Student: The target is a bacterial DUF5615 domain-containing protein.

Target sequence: MKALLDMPVSVVLLDVLRTYGYEGVHAYQIGKERAPDRELLEIARREERVIITADLDFPRLLVLSGAEKPGVILFRGGNYSDREMSRLLERVLEEVPPDILECSICVVDRKRIRITRLPVGHKSR

Starting minibinder: MTREEFRRKLEEAVEEYERNGVDYVTVEFSPGVSIRVDARFGSTRIEDVVDLHLMFFDILEEEEARQ

Backbone model:
Amino acid sequence: MKALLDMPVSVVLLDVLRTYGYEGVHAYQIGKERAPDRELLEIARREERVIITADLDFPRLLVLSGAEKPGVILFRGGNYSDREMSRLLERVLEEVPPDILECSICVVDRKRIRITRLPVGHKSR
Amino acid sequence: MTREEFRRKLEEAVEEYERNGVDYVTVEFSPGVSIRVDARFGSTRIEDVVDLHLMFFDILEEEEARQ
């Protein structure tokens, strides 16, 4: 699995990914610290990366467009410290196979992991 | 429709999804716009599936309010 972390998410999560043998890049590492969310989505889709974020805008864009990728890991339920966010990500990576994460919206908080496969939103016209 | 009406539709759809072993269910938000529920790889609790898809309902509601 490959991941793309948006700007608000800490770079410490890259170490968590590495522990599971996964690759990750942070938006600042690829010179995208000011990129709009749509641009990050397109980069993630093209490079086959799962987006790791706390920003509801990424699921929002996927739902409104009816997109089948990229997959998203969304932290919800509070302002997490780096340590808390690392533990939540560890839970996700331990419990959810990477091929599921790559095609799903995965929402994690202190209590649970909730997953639904993409696409979620659908317009007939 | 109201959030509570949509919640009831989600609950009925998810129960049918689990009872009938279908691949996914679709719940119509408005004419020509719907939410697809496919949670076979995630939580098995109906409440968790419903709560997740109410988040998507809220997204669709906000988008319609902007128009």

Tutor: All structures and binding outcomes here are computational estimates, and none has been measured.

Student: The first step is G32N with R36W. Binder Gly32 and Arg36 form backbone hydrogen bonds with target Ser124 and Val120 respectively, and Arg36 rests against target Pro119 and Val120. Is this expected to increase affinity?

Tutor: No, a large decrease is expected, so the starting design remains the running best. No reliable binding arrangement emerges. Losing a flexible loop glycine or adding a bulky ring may disturb the backbone pairing.

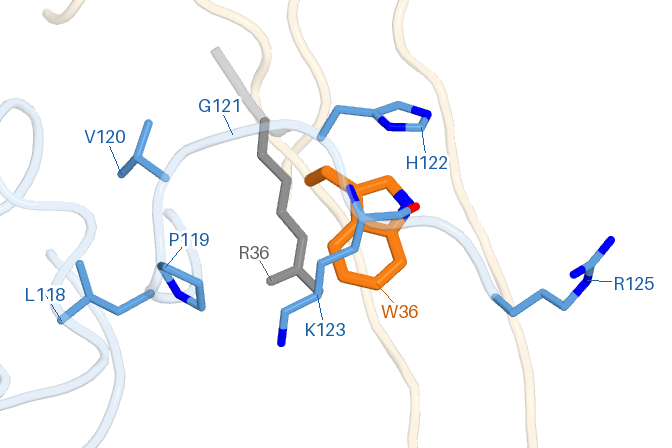
R36W near target Pro119 and Val120, with the old side chain gray, the new one orange and target residues blue. The close-ups each come from a single predicted structure, whose polar contacts are dashed; a bond that most other predictions lack is treated as absent in the text.

Student: How would you categorise V33L with R66W? Binder Val33 touches target Lys123, and Arg66 sits near the similarly charged target Arg60.

Tutor: As strongly affinity-reducing in the prediction, with no convincing placement of the binder. Any relief from repulsion may be outweighed by a poor fit of either replacement.

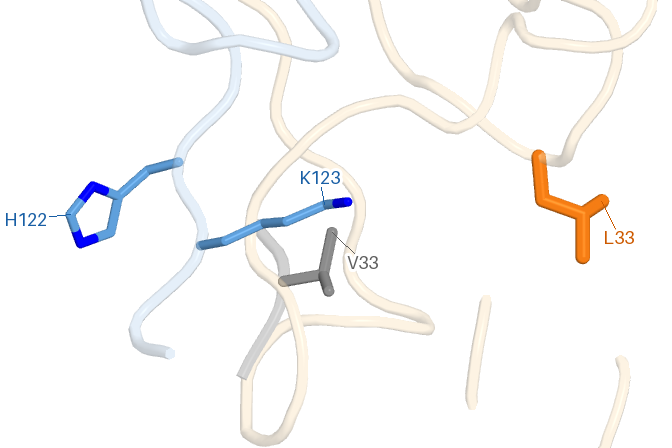
V33L overlaid on the earlier pose, beside target His122 and Lys123.

Student: What is the impact of R36V with D51E? Binder Arg36 lies along target Pro119 and Val120, while Asp51, in the second helix, forms a salt bridge with target Arg112.

Tutor: Predicted binding strength decreases. Val36 loses the backbone bond and only grazes target Thr116 and Arg117, while Glu51 pairs with target Arg114. New contacts with target Gly121 apparently cannot compensate.

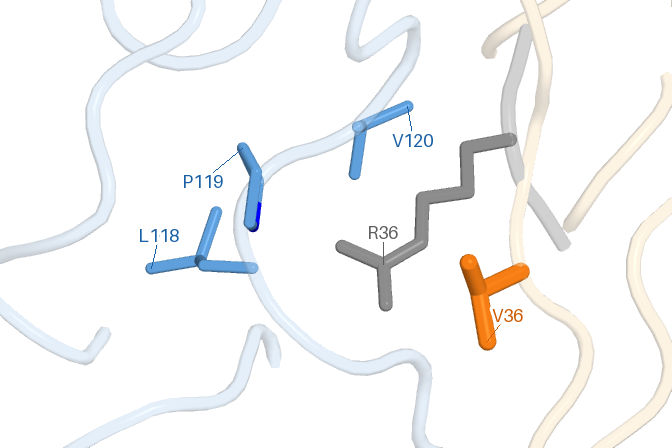
R36V near target Leu118, Pro119 and Val120.

Student: Should I worry about D38N with H53Y? Binder Asp38, in a loop, hydrogen-bonds through its backbone to target Thr116 and Arg117. His53 touches and hydrogen-bonds to that same threonine.

Tutor: No, predicted binding improves greatly, and both mutations enter the running best. Asn38 hydrogen-bonds to target Thr116 and the Arg117 backbone, and Tyr53 keeps the histidine's contacts. Binder Arg40 also no longer sits near the positive target Arg117. Reduced repulsion or a snugger ring may help, but neither mutation can be credited alone.

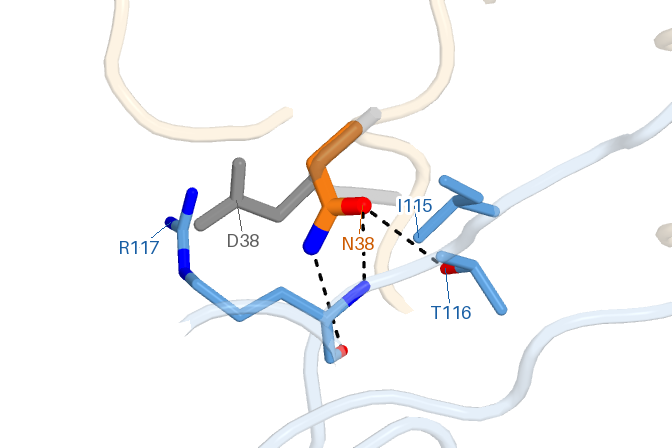
D38N beside target Ile115, Thr116 and Arg117.

Student: Is S34A with F56A expected to raise affinity? Binder Ser34 pairs its backbone with target His122, and Phe56 nestles among target Val63, Ile105, Thr116 and Val120.

Tutor: No, a steep drop is expected, with no dependable complex. Alanine probably leaves that largely hydrophobic patch unfilled.

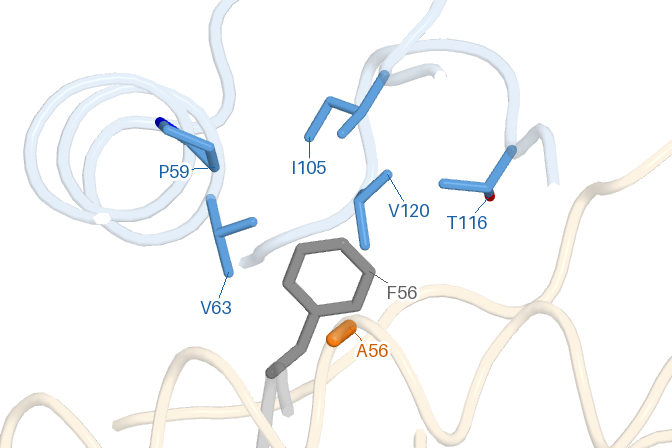
F56A among target Val63, Ile105, Thr116 and Val120.

Student: Categorise Y53T with F56V. Binder Tyr53 hydrogen-bonds to target Thr116, which Phe56 also touches within its patch.

Tutor: Strongly affinity-reducing, as modelled. The binder's position becomes uncertain. Two short, branched side chains probably lack the rings' reach, and both suit a helix less well.

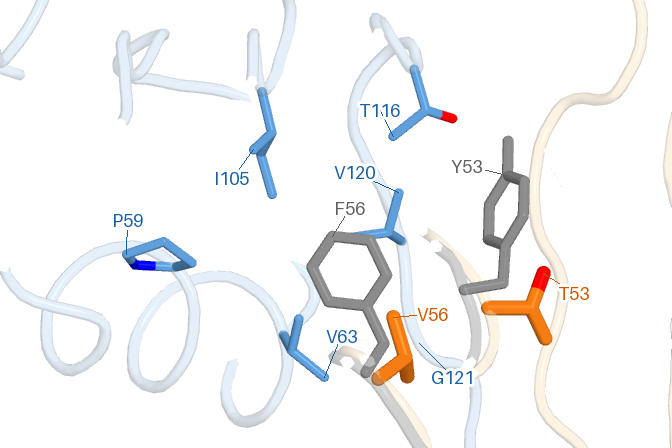
Y53T and F56V near target Val63, Ile105 and Thr116.

Student: What do E18L and D51E do to binding strength? Binder Glu18, in the first helix, has no lasting target contact, and Asp51 now only brushes target Arg114.

Tutor: Predicted binding strength increases, so both join D38N and H53Y in the running best. Glu51 forms a salt bridge with target Arg112, and Leu18 still has no stable contact. Binder Phe41 gains contacts with target Pro97 and Ile100, while Asn38 trades its earlier hydrogen bonds for backbone pairing with target Arg117. Glutamate's reach may help, but D51E also appeared in the unfavorable pair with R36V, so its own contribution is uncertain.

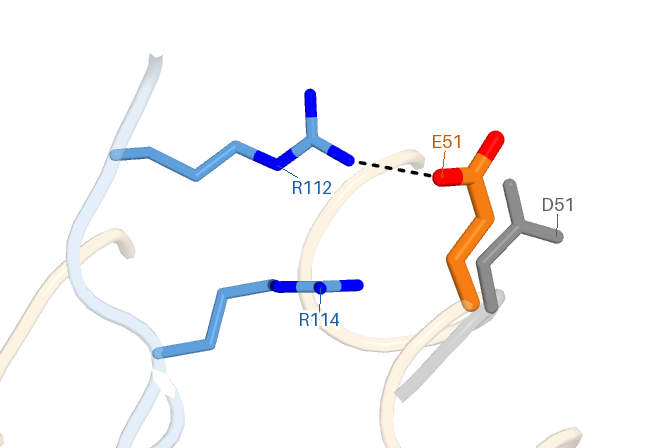
D51E beside target Arg112 and Arg114.

Student: Should R36T with Y53L concern me? Binder Arg36 pairs with the backbone of target Val120, and Tyr53 bonds to target Thr116.

Tutor: Yes, binding is predicted to worsen sharply, without a clear bound arrangement. Leucine cannot supply tyrosine's hydrogen bond, and threonine may cover target Pro119 less well than arginine.

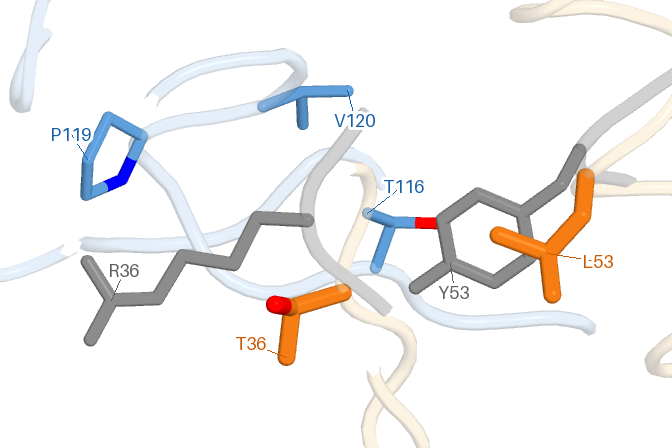
R36T and Y53L near target Thr116, Pro119 and Val120.

Student: Would you expect higher affinity from S34Y with R36P? Binder Ser34 and Arg36 share a strand, making backbone bonds to target His122 and Val120.

Tutor: No, much lower affinity is expected, and the binder cannot be placed reliably. Proline lacks a backbone amide hydrogen and may break the strand pairing, though tyrosine's bulk could also matter.

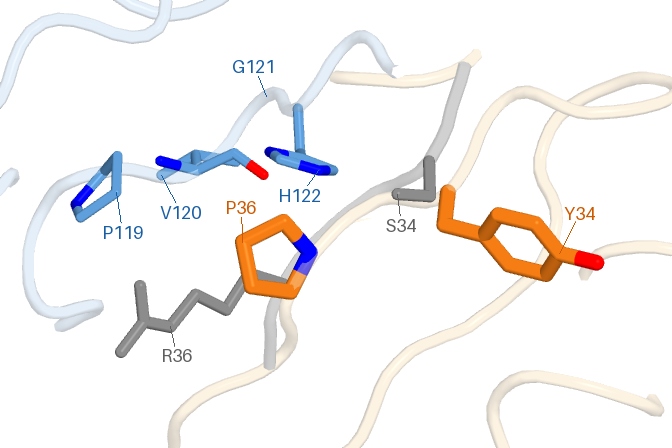
S34Y and R36P overlaid on the earlier pose, along target Pro119 to His122.

Student: Which category fits S34T with N38P? Binder Ser34 and Asn38 pair with the backbones of target His122 and Arg117.

Tutor: Strongly affinity-reducing, by prediction, with no well-defined complex. Proline may force the loop out of the shape that pairs with the target, but threonine's part cannot be separated.

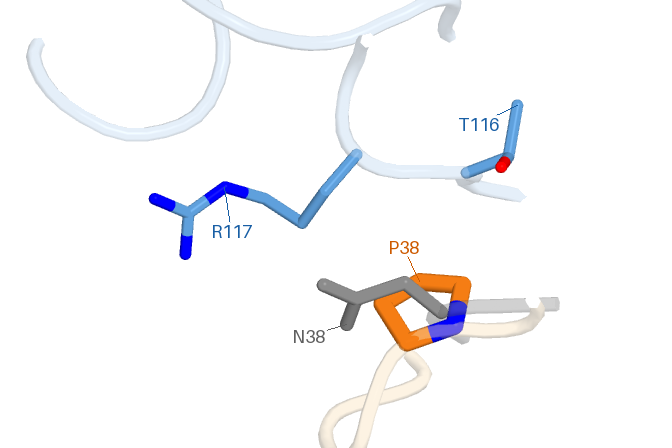
N38P overlaid on the earlier pose, beside target Thr116 and Arg117.

Student: Identify the impact of D48R with L52S. Binder Asp48 touches target Arg114 and forms a salt bridge with target Arg112. Leu52 sits against target Val107 and Arg114 through Thr116.

Tutor: Computed binding strength falls greatly, and no trustworthy arrangement remains. Arginine probably repels the target's arginines, while serine gives up hydrophobic packing.

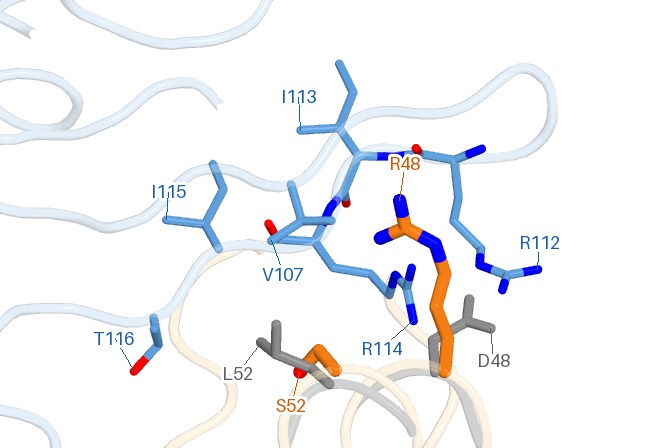
D48R and L52S overlaid on the earlier pose, near target Val107, Arg112 and Arg114.

Student: Is R36K with F56H anything to worry about? Binder Arg36 leans on target Pro119 and Val120, and Phe56 covers the patch around target Val63 and Ile105.

Tutor: Yes, binding is predicted to be far weaker, with the binder's placement unresolved. Histidine keeps a ring but is smaller and more polar, probably a poor match here. Lysine preserves the charge, yet may contribute too.

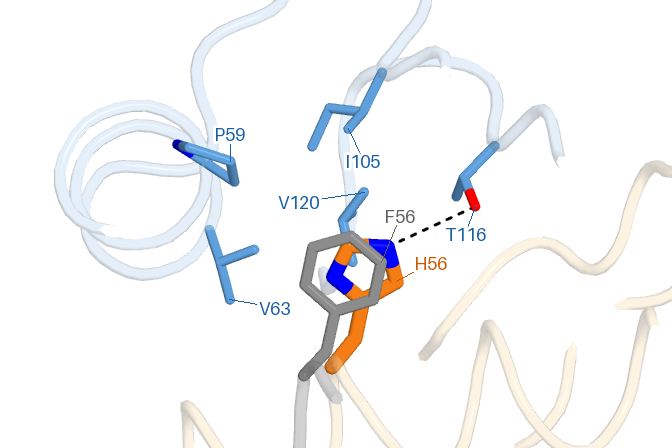
F56H among target Val63, Ile105 and Val120.

Student: Is an affinity gain expected from F41L with I59E? Binder Phe41, in a loop, contacts target Pro97, Ile100 and Ile115. Ile59 rests on target Arg60.

Tutor: No, a large loss is expected, with no credible bound structure. Glutamate near arginine sounds attractive, but lost packing at either position may cost more than a charge pair offers.

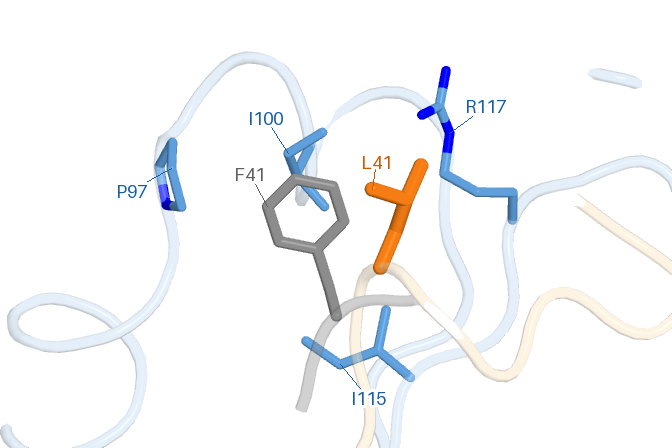
F41L overlaid on the earlier pose, near target Pro97, Ile100 and Ile115.

Student: How would you classify N38E with L52G? Binder Asn38 lies against target Arg117, and Leu52 against target Val107 and Arg114 through Thr116.

Tutor: As strongly affinity-reducing in the model, which finds no settled complex. Glycine removes the leucine's packing surface and may loosen the helix as well.

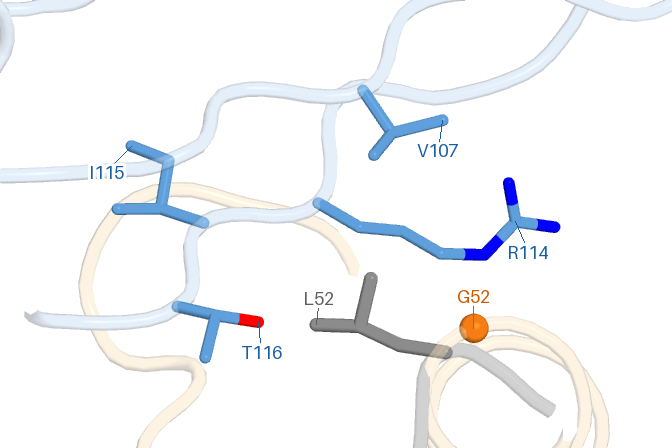
L52G beside target Val107, Arg114, Ile115 and Thr116.

Student: How does I59V with R66Y affect binding? Binder Ile59 touches target Arg60, and Arg66 holds a positive charge near it.

Tutor: Modelled binding strength decreases. Val59 touches target Leu56 as well as Arg60, and Tyr66 makes no consistent contact. With a repulsion gone and packing retained, the contacts do not explain the decline.

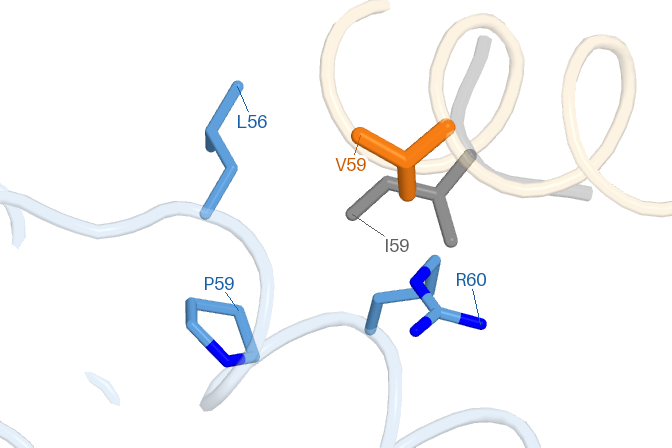
I59V near target Leu56, Pro59 and Arg60.

Student: Should I be uneasy about N38E with L60I? Binder Asn38 pairs with the backbone of target Arg117, and Leu60 touches target Val63.

Tutor: Yes, predicted binding worsens greatly. Glu38 gains a salt bridge to target Arg117, and Ile60 still touches target Val63. However, binder positions 36 and 38 both lose their backbone pairing, which may matter more than the new charge pair.

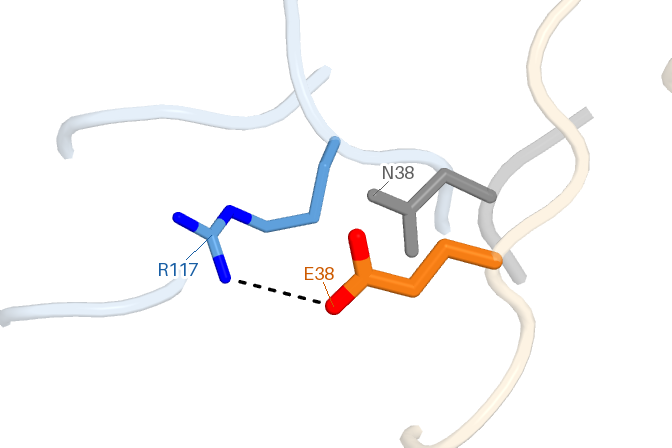
N38E beside target Arg117.

Student: Are M55Q and F56M expected to increase affinity? Binder Met55 contacts target Leu56, Leu74 and Arg76, while Phe56 occupies the patch around target Ile105.

Tutor: No, a large decrease is expected, and the binding geometry becomes unclear. Glutamine may be too polar for those leucines, and flexible methionine may be a poor substitute for a flat ring.

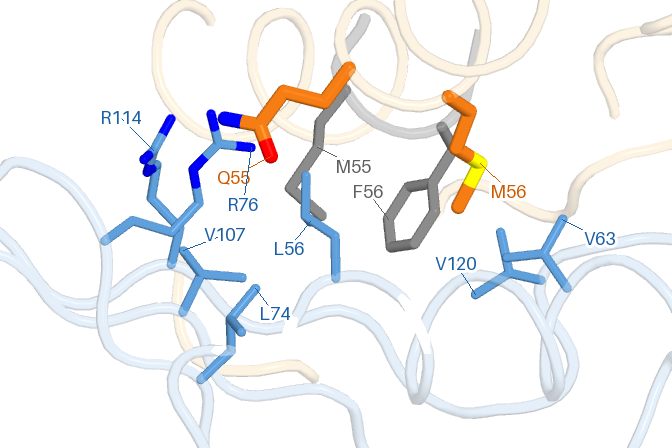
M55Q and F56M overlaid on the earlier pose, near target Leu56, Val63 and Leu74.

Student: Which design is best overall?

Tutor: The one carrying E18L, D38N, D51E and H53Y. It is predicted to bind far better than the start, with a confidently modelled interface.

Final sequence: MTREEFRRKLEEAVEEYLRNGVDYVTVEFSPGVSIRVNARFGSTRIEDVVELYLMFFDILEEEEARQ

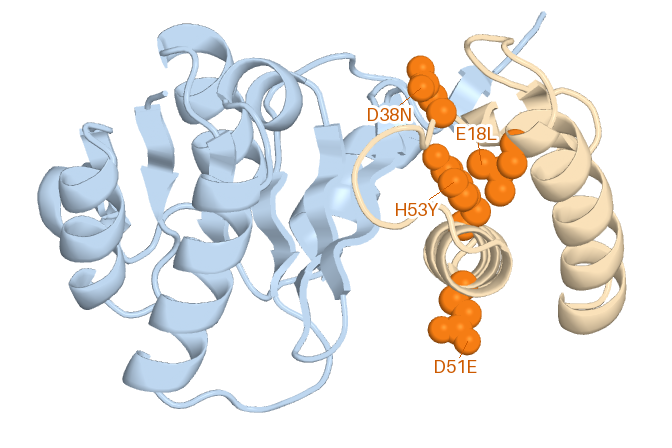
The final complex, with the target pale blue, the binder pale orange and side chains that differ from the start as orange spheres.

Student: What does this target want from a binder?

Tutor: The predictions favor backbone pairing from binder Gly32, Ser34, Arg36 and Asn38 to target Ser124, His122, Val120 and Arg117. Along the binder's second helix, they favor acidic residues at 48 and 51 facing target Arg112, hydrophobic Leu52 and Met55, and a hydrogen-bonding tyrosine at 53. Binder Phe56 supplies a large nonpolar ring for the patch around target Val63 and Ile105, with Phe41, Ile59 and Leu60 adding packing.

They disfavor proline in the pairing segment, positive charge facing the target's arginines, and smaller or more polar residues at the hydrophobic positions. Every step changes two residues, so these preferences for individual positions remain inferences.